Client: The target is a HIT family hydrolase, a diadenosine tetraphosphate hydrolase from Brachybacterium.

Target sequence: MRWPRTSTIARRGGGRCRTGEAESLLSPAHTLAVPNEHAVTIHDASAEALQAVLLLAQEVARAMETSLGARGVNALNASGPGSDQSAPHLHLHVIPRWQGDGLDTWPSTVSNRQIDDDWFDEVRACLVP

Starting binder: SEKDVYLIVPLKDKDGKEKNVPIPLNYKDGKTTPKEYGDVYFDEDFEVDLDDLDLDEESEAIYKKMLEALKKILESQ

Here is the predicted structure of the unmutated complex.
Amino acid sequence: MRWPRTSTIARRGGGRCRTGEAESLLSPAHTLAVPNEHAVTIHDASAEALQAVLLLAQEVARAMETSLGARGVNALNASGPGSDQSAPHLHLHVIPRWQGDGLDTWPSTVSNRQIDDDWFDEVRACLVP
Amino acid sequence: SEKDVYLIVPLKDKDGKEKNVPIPLNYKDGKTTPKEYGDVYFDEDFEVDLDDLDLDEESEAIYKKMLEALKKILESQ
């Protein structure tokens, strides 16, 4: 597997550093689960690669609970333009969490994107064979 | 079927240089096992042979603790 050169692929809102030189760790033991199969986003990964990555994330989350006392976990993926994807290879962040740990997972604002009212029917049509 | 996966640990070495430490694993038929790697070593004293990575002391301690727990989980499958 080939990970792009480094730290220029990591980014944090609100932080002074916008590169991988910046803190890529949101919390202690923050790790990444990554398939060897080349896929840039969740859109083009095989089902088996996604299953393997998610299972690994589950196992790591359990290890975080037993070894570090982390009672919560965020499993996060950024895929594609506009998502702040930090590297052009699929990766799933596994971020251990503790009550009162100071990390804000969910922004207080919502998207300003407007879409047509028929979006639900359009999306559903793409999912039904 | 069978897929190779990696757990990537973004850590710093003693010189402060950032490293993405890859831990290779193999997924097959719903089970995940360590791969030779560079092997990930799950021995009694240290779960991963990190002597070539020269990590800072705090990062190494956290990493070792988490990997030991991961090893036990993988062995119980």

Consultant: Every structure and effect here comes from comparing computer predictions of the interface, so none is measured.

Client: What does the first trial, Y6G/L25T/L74R, do to the binder?

Consultant: It is predicted to weaken binding sharply, leaving no reliable pose. In the starting design, binder Tyr6 pairs its backbone with target Val34, while binder Leu25 and Leu74 rest against target Leu56 and Glu59. Flexible glycine may loosen the strand pairing, but any of these edits could be responsible. The start remains the baseline.

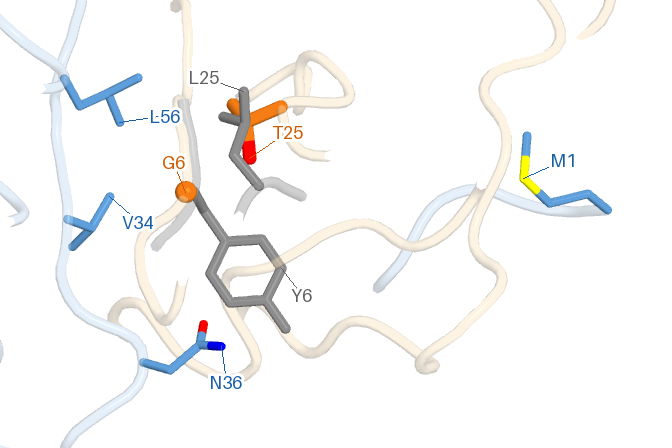
Y6G/L25T near target Val34, Asn36 and Leu56, with old side chains gray, new ones orange and target residues blue. Dashes in these pictures mark polar contacts in a single prediction; only those that persist from model to model count as bonds in the text.

Client: What about D43N?

Consultant: Computed binding goes up, making this the new baseline. Neither Asp43 nor Asn43, in a binder loop, holds a steady target contact. The pose shifts, bringing binder Tyr63 against target Thr31 and binder Met66 against target Val60, so removing the negative charge seems to act indirectly.

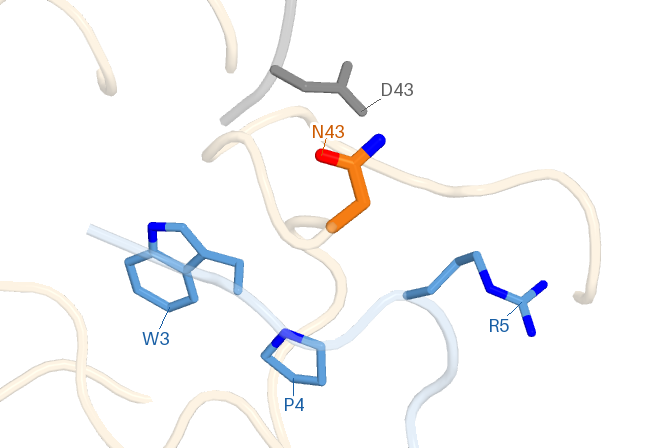
D43N near target Trp3, Pro4 and Arg5, with the old binder laid onto the new pose.

Client: And P10L/F42Y/I73V?

Consultant: This is expected to enhance affinity, and all three edits join the baseline. In the binder's first strand, Pro10 lies against target Leu25. Leu10 also reaches target Glu23, His30 and Leu32, and forms a backbone hydrogen bond with His30. Leucine has the amide hydrogen that proline lacks, which may extend the strand pairing, though no variant isolates it. Binder Tyr42 makes no lasting contact, Val73 keeps isoleucine's partners, and Tyr63 loses its own.

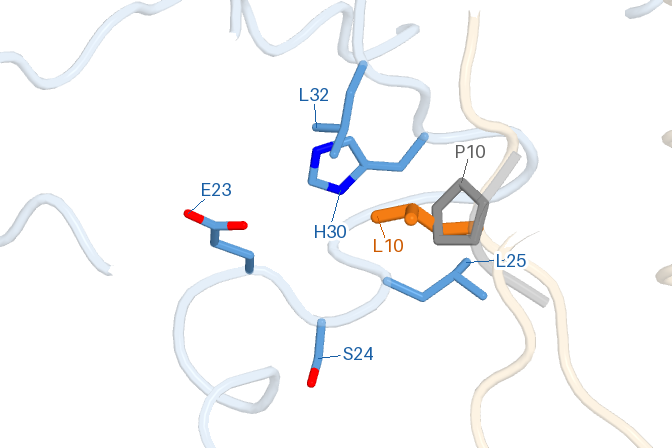
P10L beside target Glu23, Leu25, His30 and Leu32, with the old binder laid onto the new pose.

Client: How does L10V/Y27F/N43Q compare?

Consultant: It is expected to be a weaker binder, so the baseline stands. Binder Val10 keeps the backbone bond but no longer reaches target Glu23 or Leu32, perhaps because it is shorter. Binder Phe27 adds target Gln51 to tyrosine's contacts, and Gln43 stays off the interface.

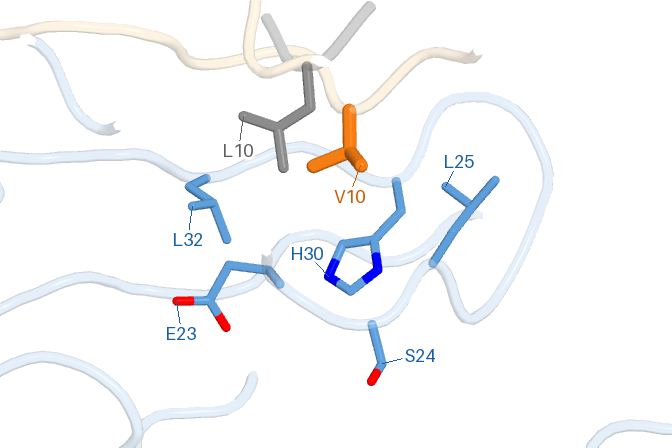
L10V among target Glu23, Leu25, His30 and Leu32.

Client: What happens with L10M/K65N/L74V?

Consultant: Computed binding goes down steeply. Binder Met10 trades target Glu23 and Leu32 for Ser24. On the binder's helix, Val74 only grazes target Glu59, which leucine covers, and position 65 still just brushes target Ser67. Thinner packing on both strand and helix could explain the drop.

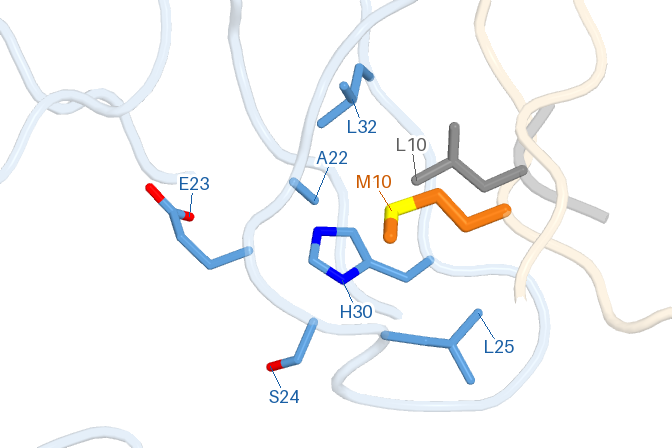
L10M near target Ser24, Leu25, His30 and Leu32.

Client: Then D4Y/Y41M/I62Y?

Consultant: That is predicted to be very harmful. Binder Tyr4 retains aspartate's backbone pairing with target Asn36, and Met41 has no steady partner. Binder position 62 moves from target Ala29 to Pro28 as it becomes tyrosine. The added bulk may displace the binder, whose Ile8 and Tyr27 leave target Val34 and Ala52.

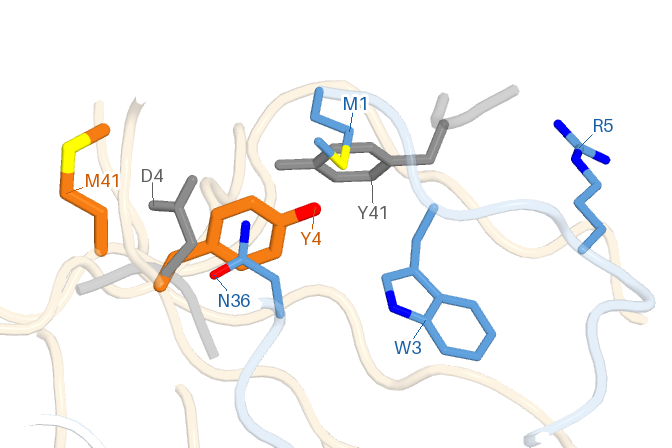
D4Y/Y41M with target Met1, Trp3, Arg5 and Asn36.

Client: What does V5I do alone?

Consultant: It is predicted to be harmless, with no gain, so valine stays. At this position in the binder's first strand, both side chains lie against Ala52 and Leu56 on a target helix. That nonpolar patch apparently accepts an extra carbon without rewarding it.

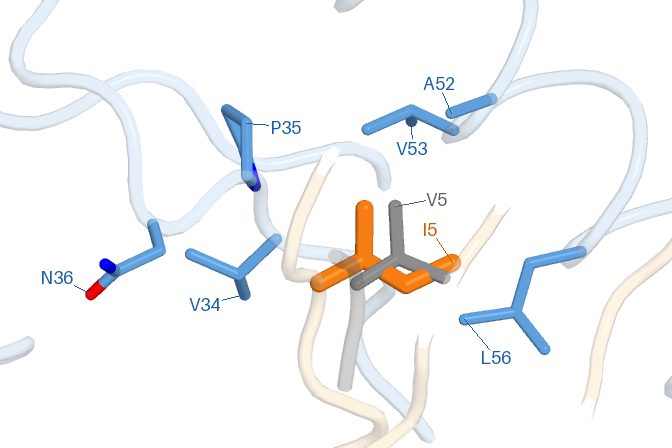
V5I facing target Ala52, Val53 and Leu56.

Client: And L10K/N20H/E44K?

Consultant: Computed binding is about level, and the baseline is kept. Binder Lys10 loses target Glu23 but holds Leu25, Leu32 and the backbone bond to His30, so its long hydrocarbon stem may substitute for leucine. Binder His20 gives up asparagine's faint touch on target Thr6, and position 44 remains without a partner.

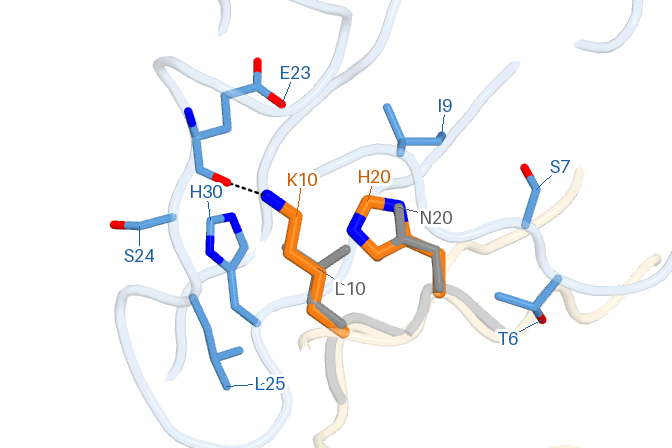
L10K/N20H near target Thr6, Glu23, Leu25 and His30.

Client: How does V5A fare?

Consultant: It is expected to reduce affinity and is not kept. Binder Ala5 touches target Ala52 and Val53 but lets go of Leu56. The pose shifts, and binder Lys3 loses its salt bridge to target Glu37. A methyl group probably fills this patch less well than valine.

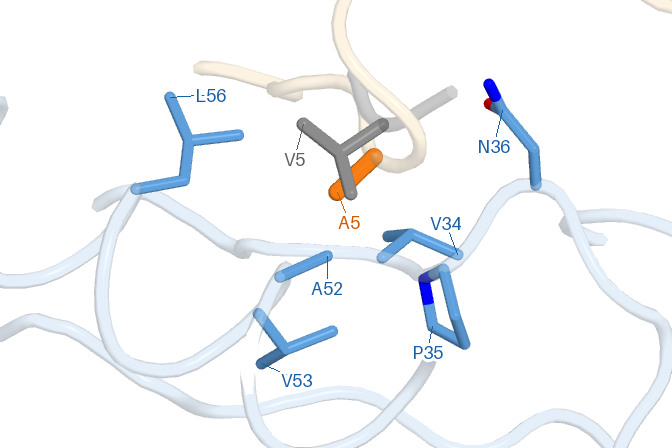
V5A beside target Ala52, Val53 and Leu56.

Client: What about E44P?

Consultant: Predicted affinity hardly changes, and neither glutamate nor proline in this binder loop engages the target steadily. Binder Leu70 slips off target Val60 at no evident cost. The baseline keeps Glu44.

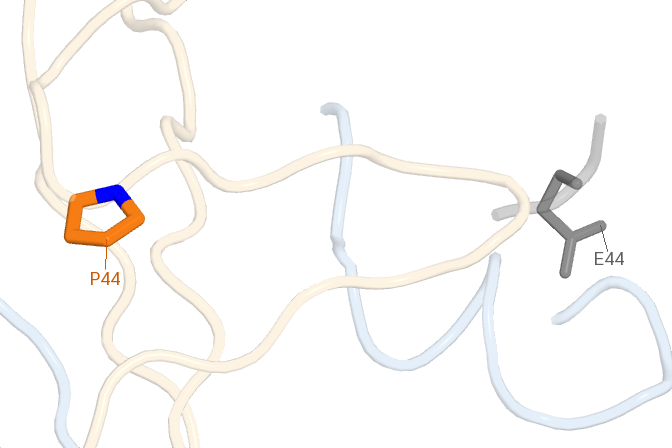
E44P, with the old binder laid onto the new pose and no target residue close enough to draw.

Client: And V5A/N20E/A69G?

Consultant: Together they are predicted to strengthen binding, and they become the baseline. In the binder's second strand, Asn20 only skims target Thr6, whereas Glu20 forms a salt bridge with target Arg18. Binder Gly69 replaces alanine's packing on target Ala63 with light touches, and Ala5 again swaps target Leu56 for Val53. Since V5A alone lowers computed binding, the benefit presumably involves the other edits. The charge pair is plausible, but its effect is not separated from glycine's.

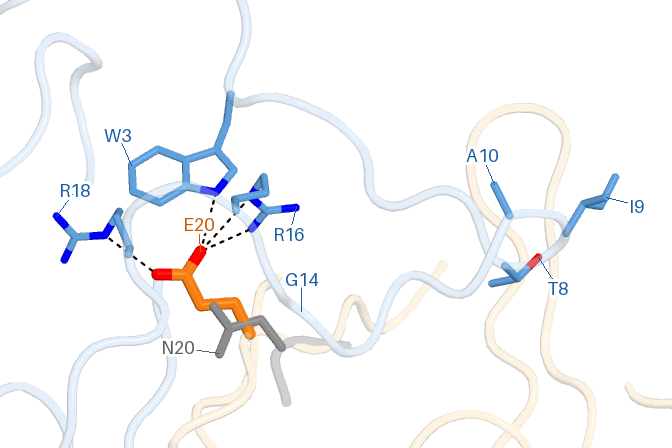
N20E near target Trp3, Arg16 and Arg18.

Client: What comes of L25I/T32L/Y41P?

Consultant: This is expected to be a much weaker binder. Binder Ile25 loses leucine's slight contact with target Leu56, position 32 stays clear, and Pro41 newly brushes target Met1. Proline may disturb the binder strand it sits in. As the pose moves, binder Val73 and Leu74 lose target Arg62 and Glu59.

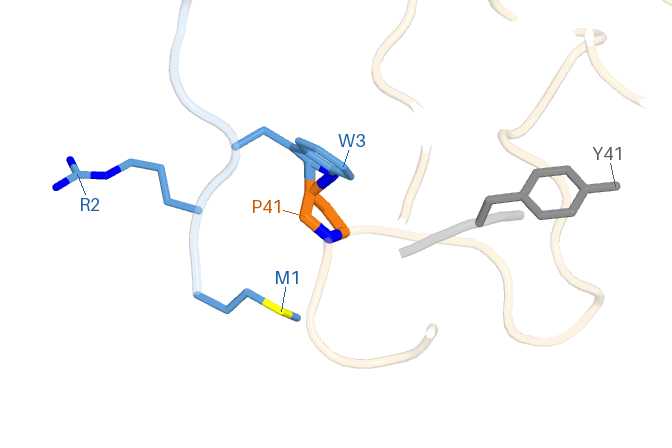
Y41P near target Met1, Arg2 and Trp3, with the old binder laid onto the new pose.

Client: And K3N/V9L/K19Q?

Consultant: Computed binding goes down. Binder Leu9 sits against target Ala29 just as valine does, and binder positions 3 and 19 have no steady partners before or after. The contacts leave this loss unexplained.

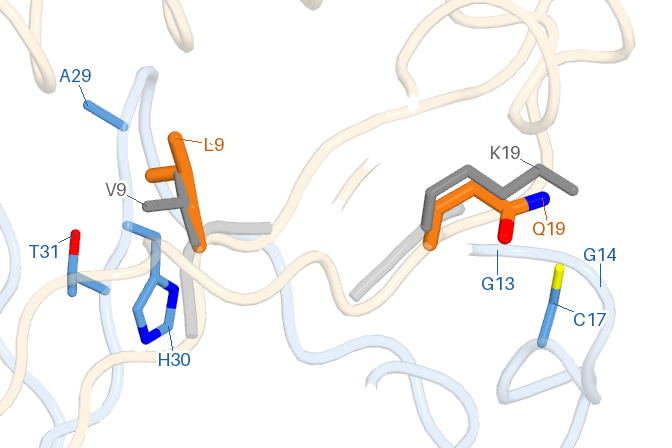
V9L/K19Q near target Cys17, Ala29, His30 and Thr31.

Client: What does L7K do?

Consultant: It is predicted to weaken binding severely, and no dependable pose emerges. Binder Leu7 nestles among target Thr31, Ala33, Leu56 and Val60, where the target's strand meets its helix. Lysine would bury a charge in this largely nonpolar pocket, which is the likely cost.

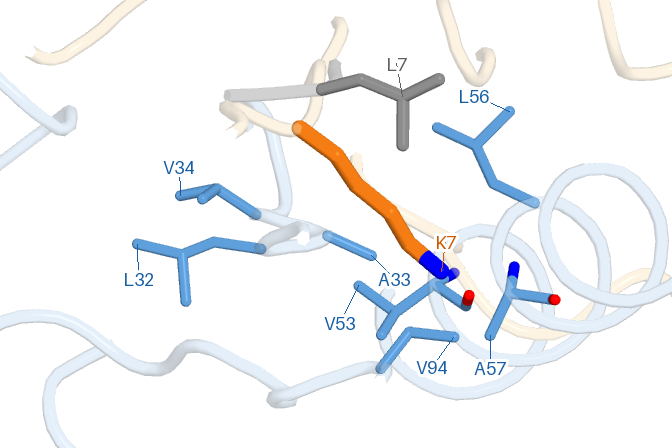
L7K near target Ala33, Val53 and Leu56, with the variant laid onto the earlier design's pose.

Client: How about A5F?

Consultant: Expected affinity is greatly reduced. Binder Phe5 keeps target Ala52 and exchanges Val53 for Leu56, while the pose shifts and binder Leu70 leaves target Val60. Valine and isoleucine reach Leu56 too, so the trouble is probably the ring's bulk in a tight space.

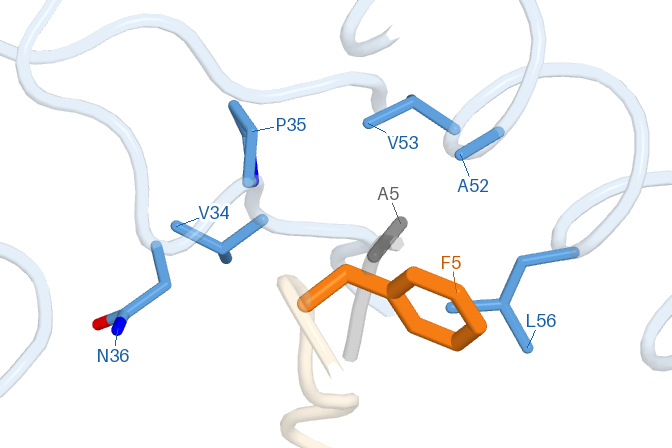
A5F against target Ala52, Val53 and Leu56.

Client: And Y6F/V48S/Q77H?

Consultant: The combination is predicted to be harmful. Binder Phe6 keeps the backbone pairing with target Val34, but its packing switches from Asn36 to Arg12. Binder Ser48 drops valine's light touch on target Thr8. At the binder's end, Gln77 hydrogen-bonds to target Glu59 and Arg62, while His77 holds only Glu59. Any of these losses could contribute.

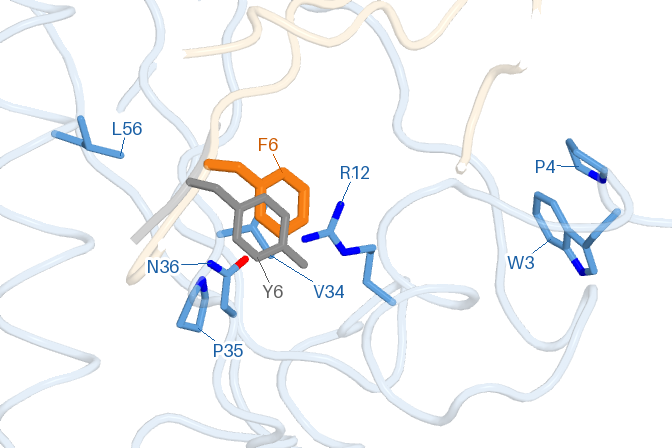
Y6F with target Arg12, Val34 and Asn36.

Client: What is the effect of L11F?

Consultant: Computed binding goes down a long way. Leucine and phenylalanine at this binder strand position both just skim target Leu25, although binder Ile62 loses target Pro28. So small a change in contacts hardly explains it; the ring may fit poorly within the binder itself.

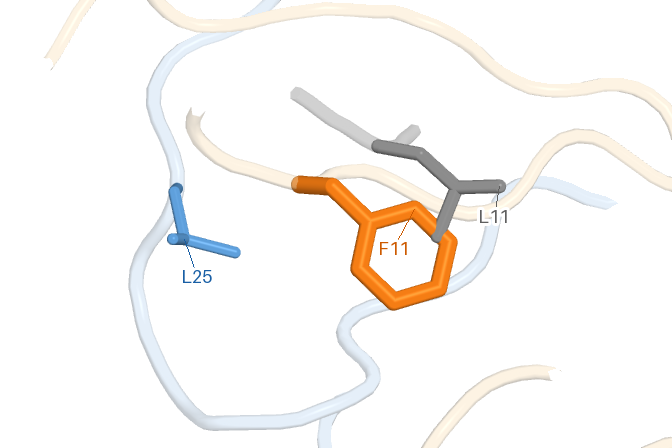
L11F beside target Leu25.

Client: And V9L/E18V/D54G?

Consultant: It is expected to reduce affinity. Binder Glu18 hydrogen-bonds to target Ser24, which valine's side chain cannot do, and Val18 only brushes target Ala22, Glu23 and Leu25. Binder Leu9 still meets target Ala29, and position 54 stays off the interface. The lost bond may matter, but V9L also appears in an earlier set with lower predicted binding.

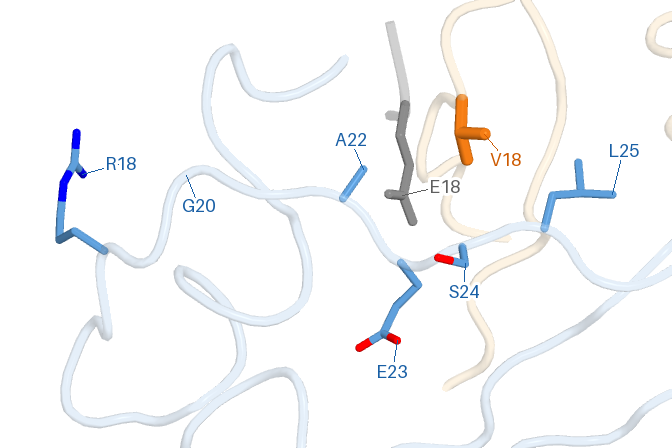
E18V near target Ala22, Glu23, Ser24 and Leu25.

Client: Which design comes out best overall?

Consultant: The baseline carrying V5A/P10L/N20E/F42Y/D43N/A69G/I73V. It is expected to be a much stronger binder than the start, and its interface is confidently predicted.

Its sequence: SEKDAYLIVLLKDKDGKEKEVPIPLNYKDGKTTPKEYGDVYYNEDFEVDLDDLDLDEESEAIYKKMLEGLKKVLESQ

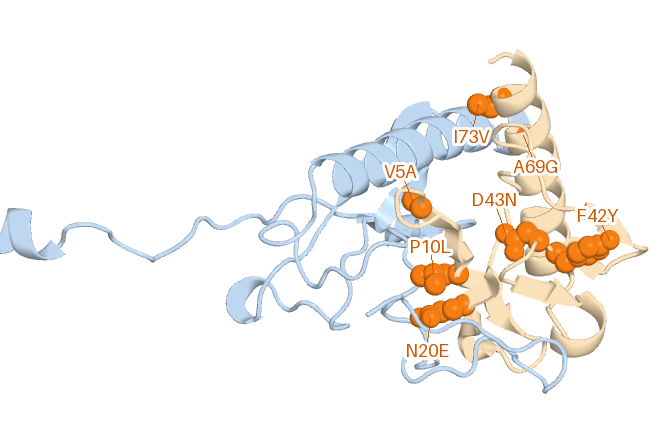
The whole final complex, with the target pale blue, the binder pale orange and side chains that differ from the start as orange spheres.

Client: So what does this target want from a binder?

Consultant: The predictions favor a strand whose backbone, at binder positions 4, 6, 8 and 10, pairs with target Asn36, Val34, Leu32 and His30. Along it, they favor nonpolar leucine at 7 and a side chain at 10 that reaches target Leu32, as leucine and lysine do. Position 5 suits valine or isoleucine, with alanine succeeding only alongside other edits.

The modelled binder helix lays Ile62 and Met66 near target Ala29, and Leu70, Val73 and Leu74 along the target helix around Glu59. Polar pairs complete the interface: binder Glu18 with target Ser24, binder Glu20 with target Arg18, and binder Gln77 with target Glu59 and Arg62. Their individual worth is uncertain, as is that of the helix contacts. Neutral asparagine is preferred to aspartate at binder position 43.

The predictions most clearly disfavor lysine at binder position 7 and phenylalanine at 5 or 11. Glycine at 6, proline at 41 and leucine at 9 are also suspect, though each appears only in combination.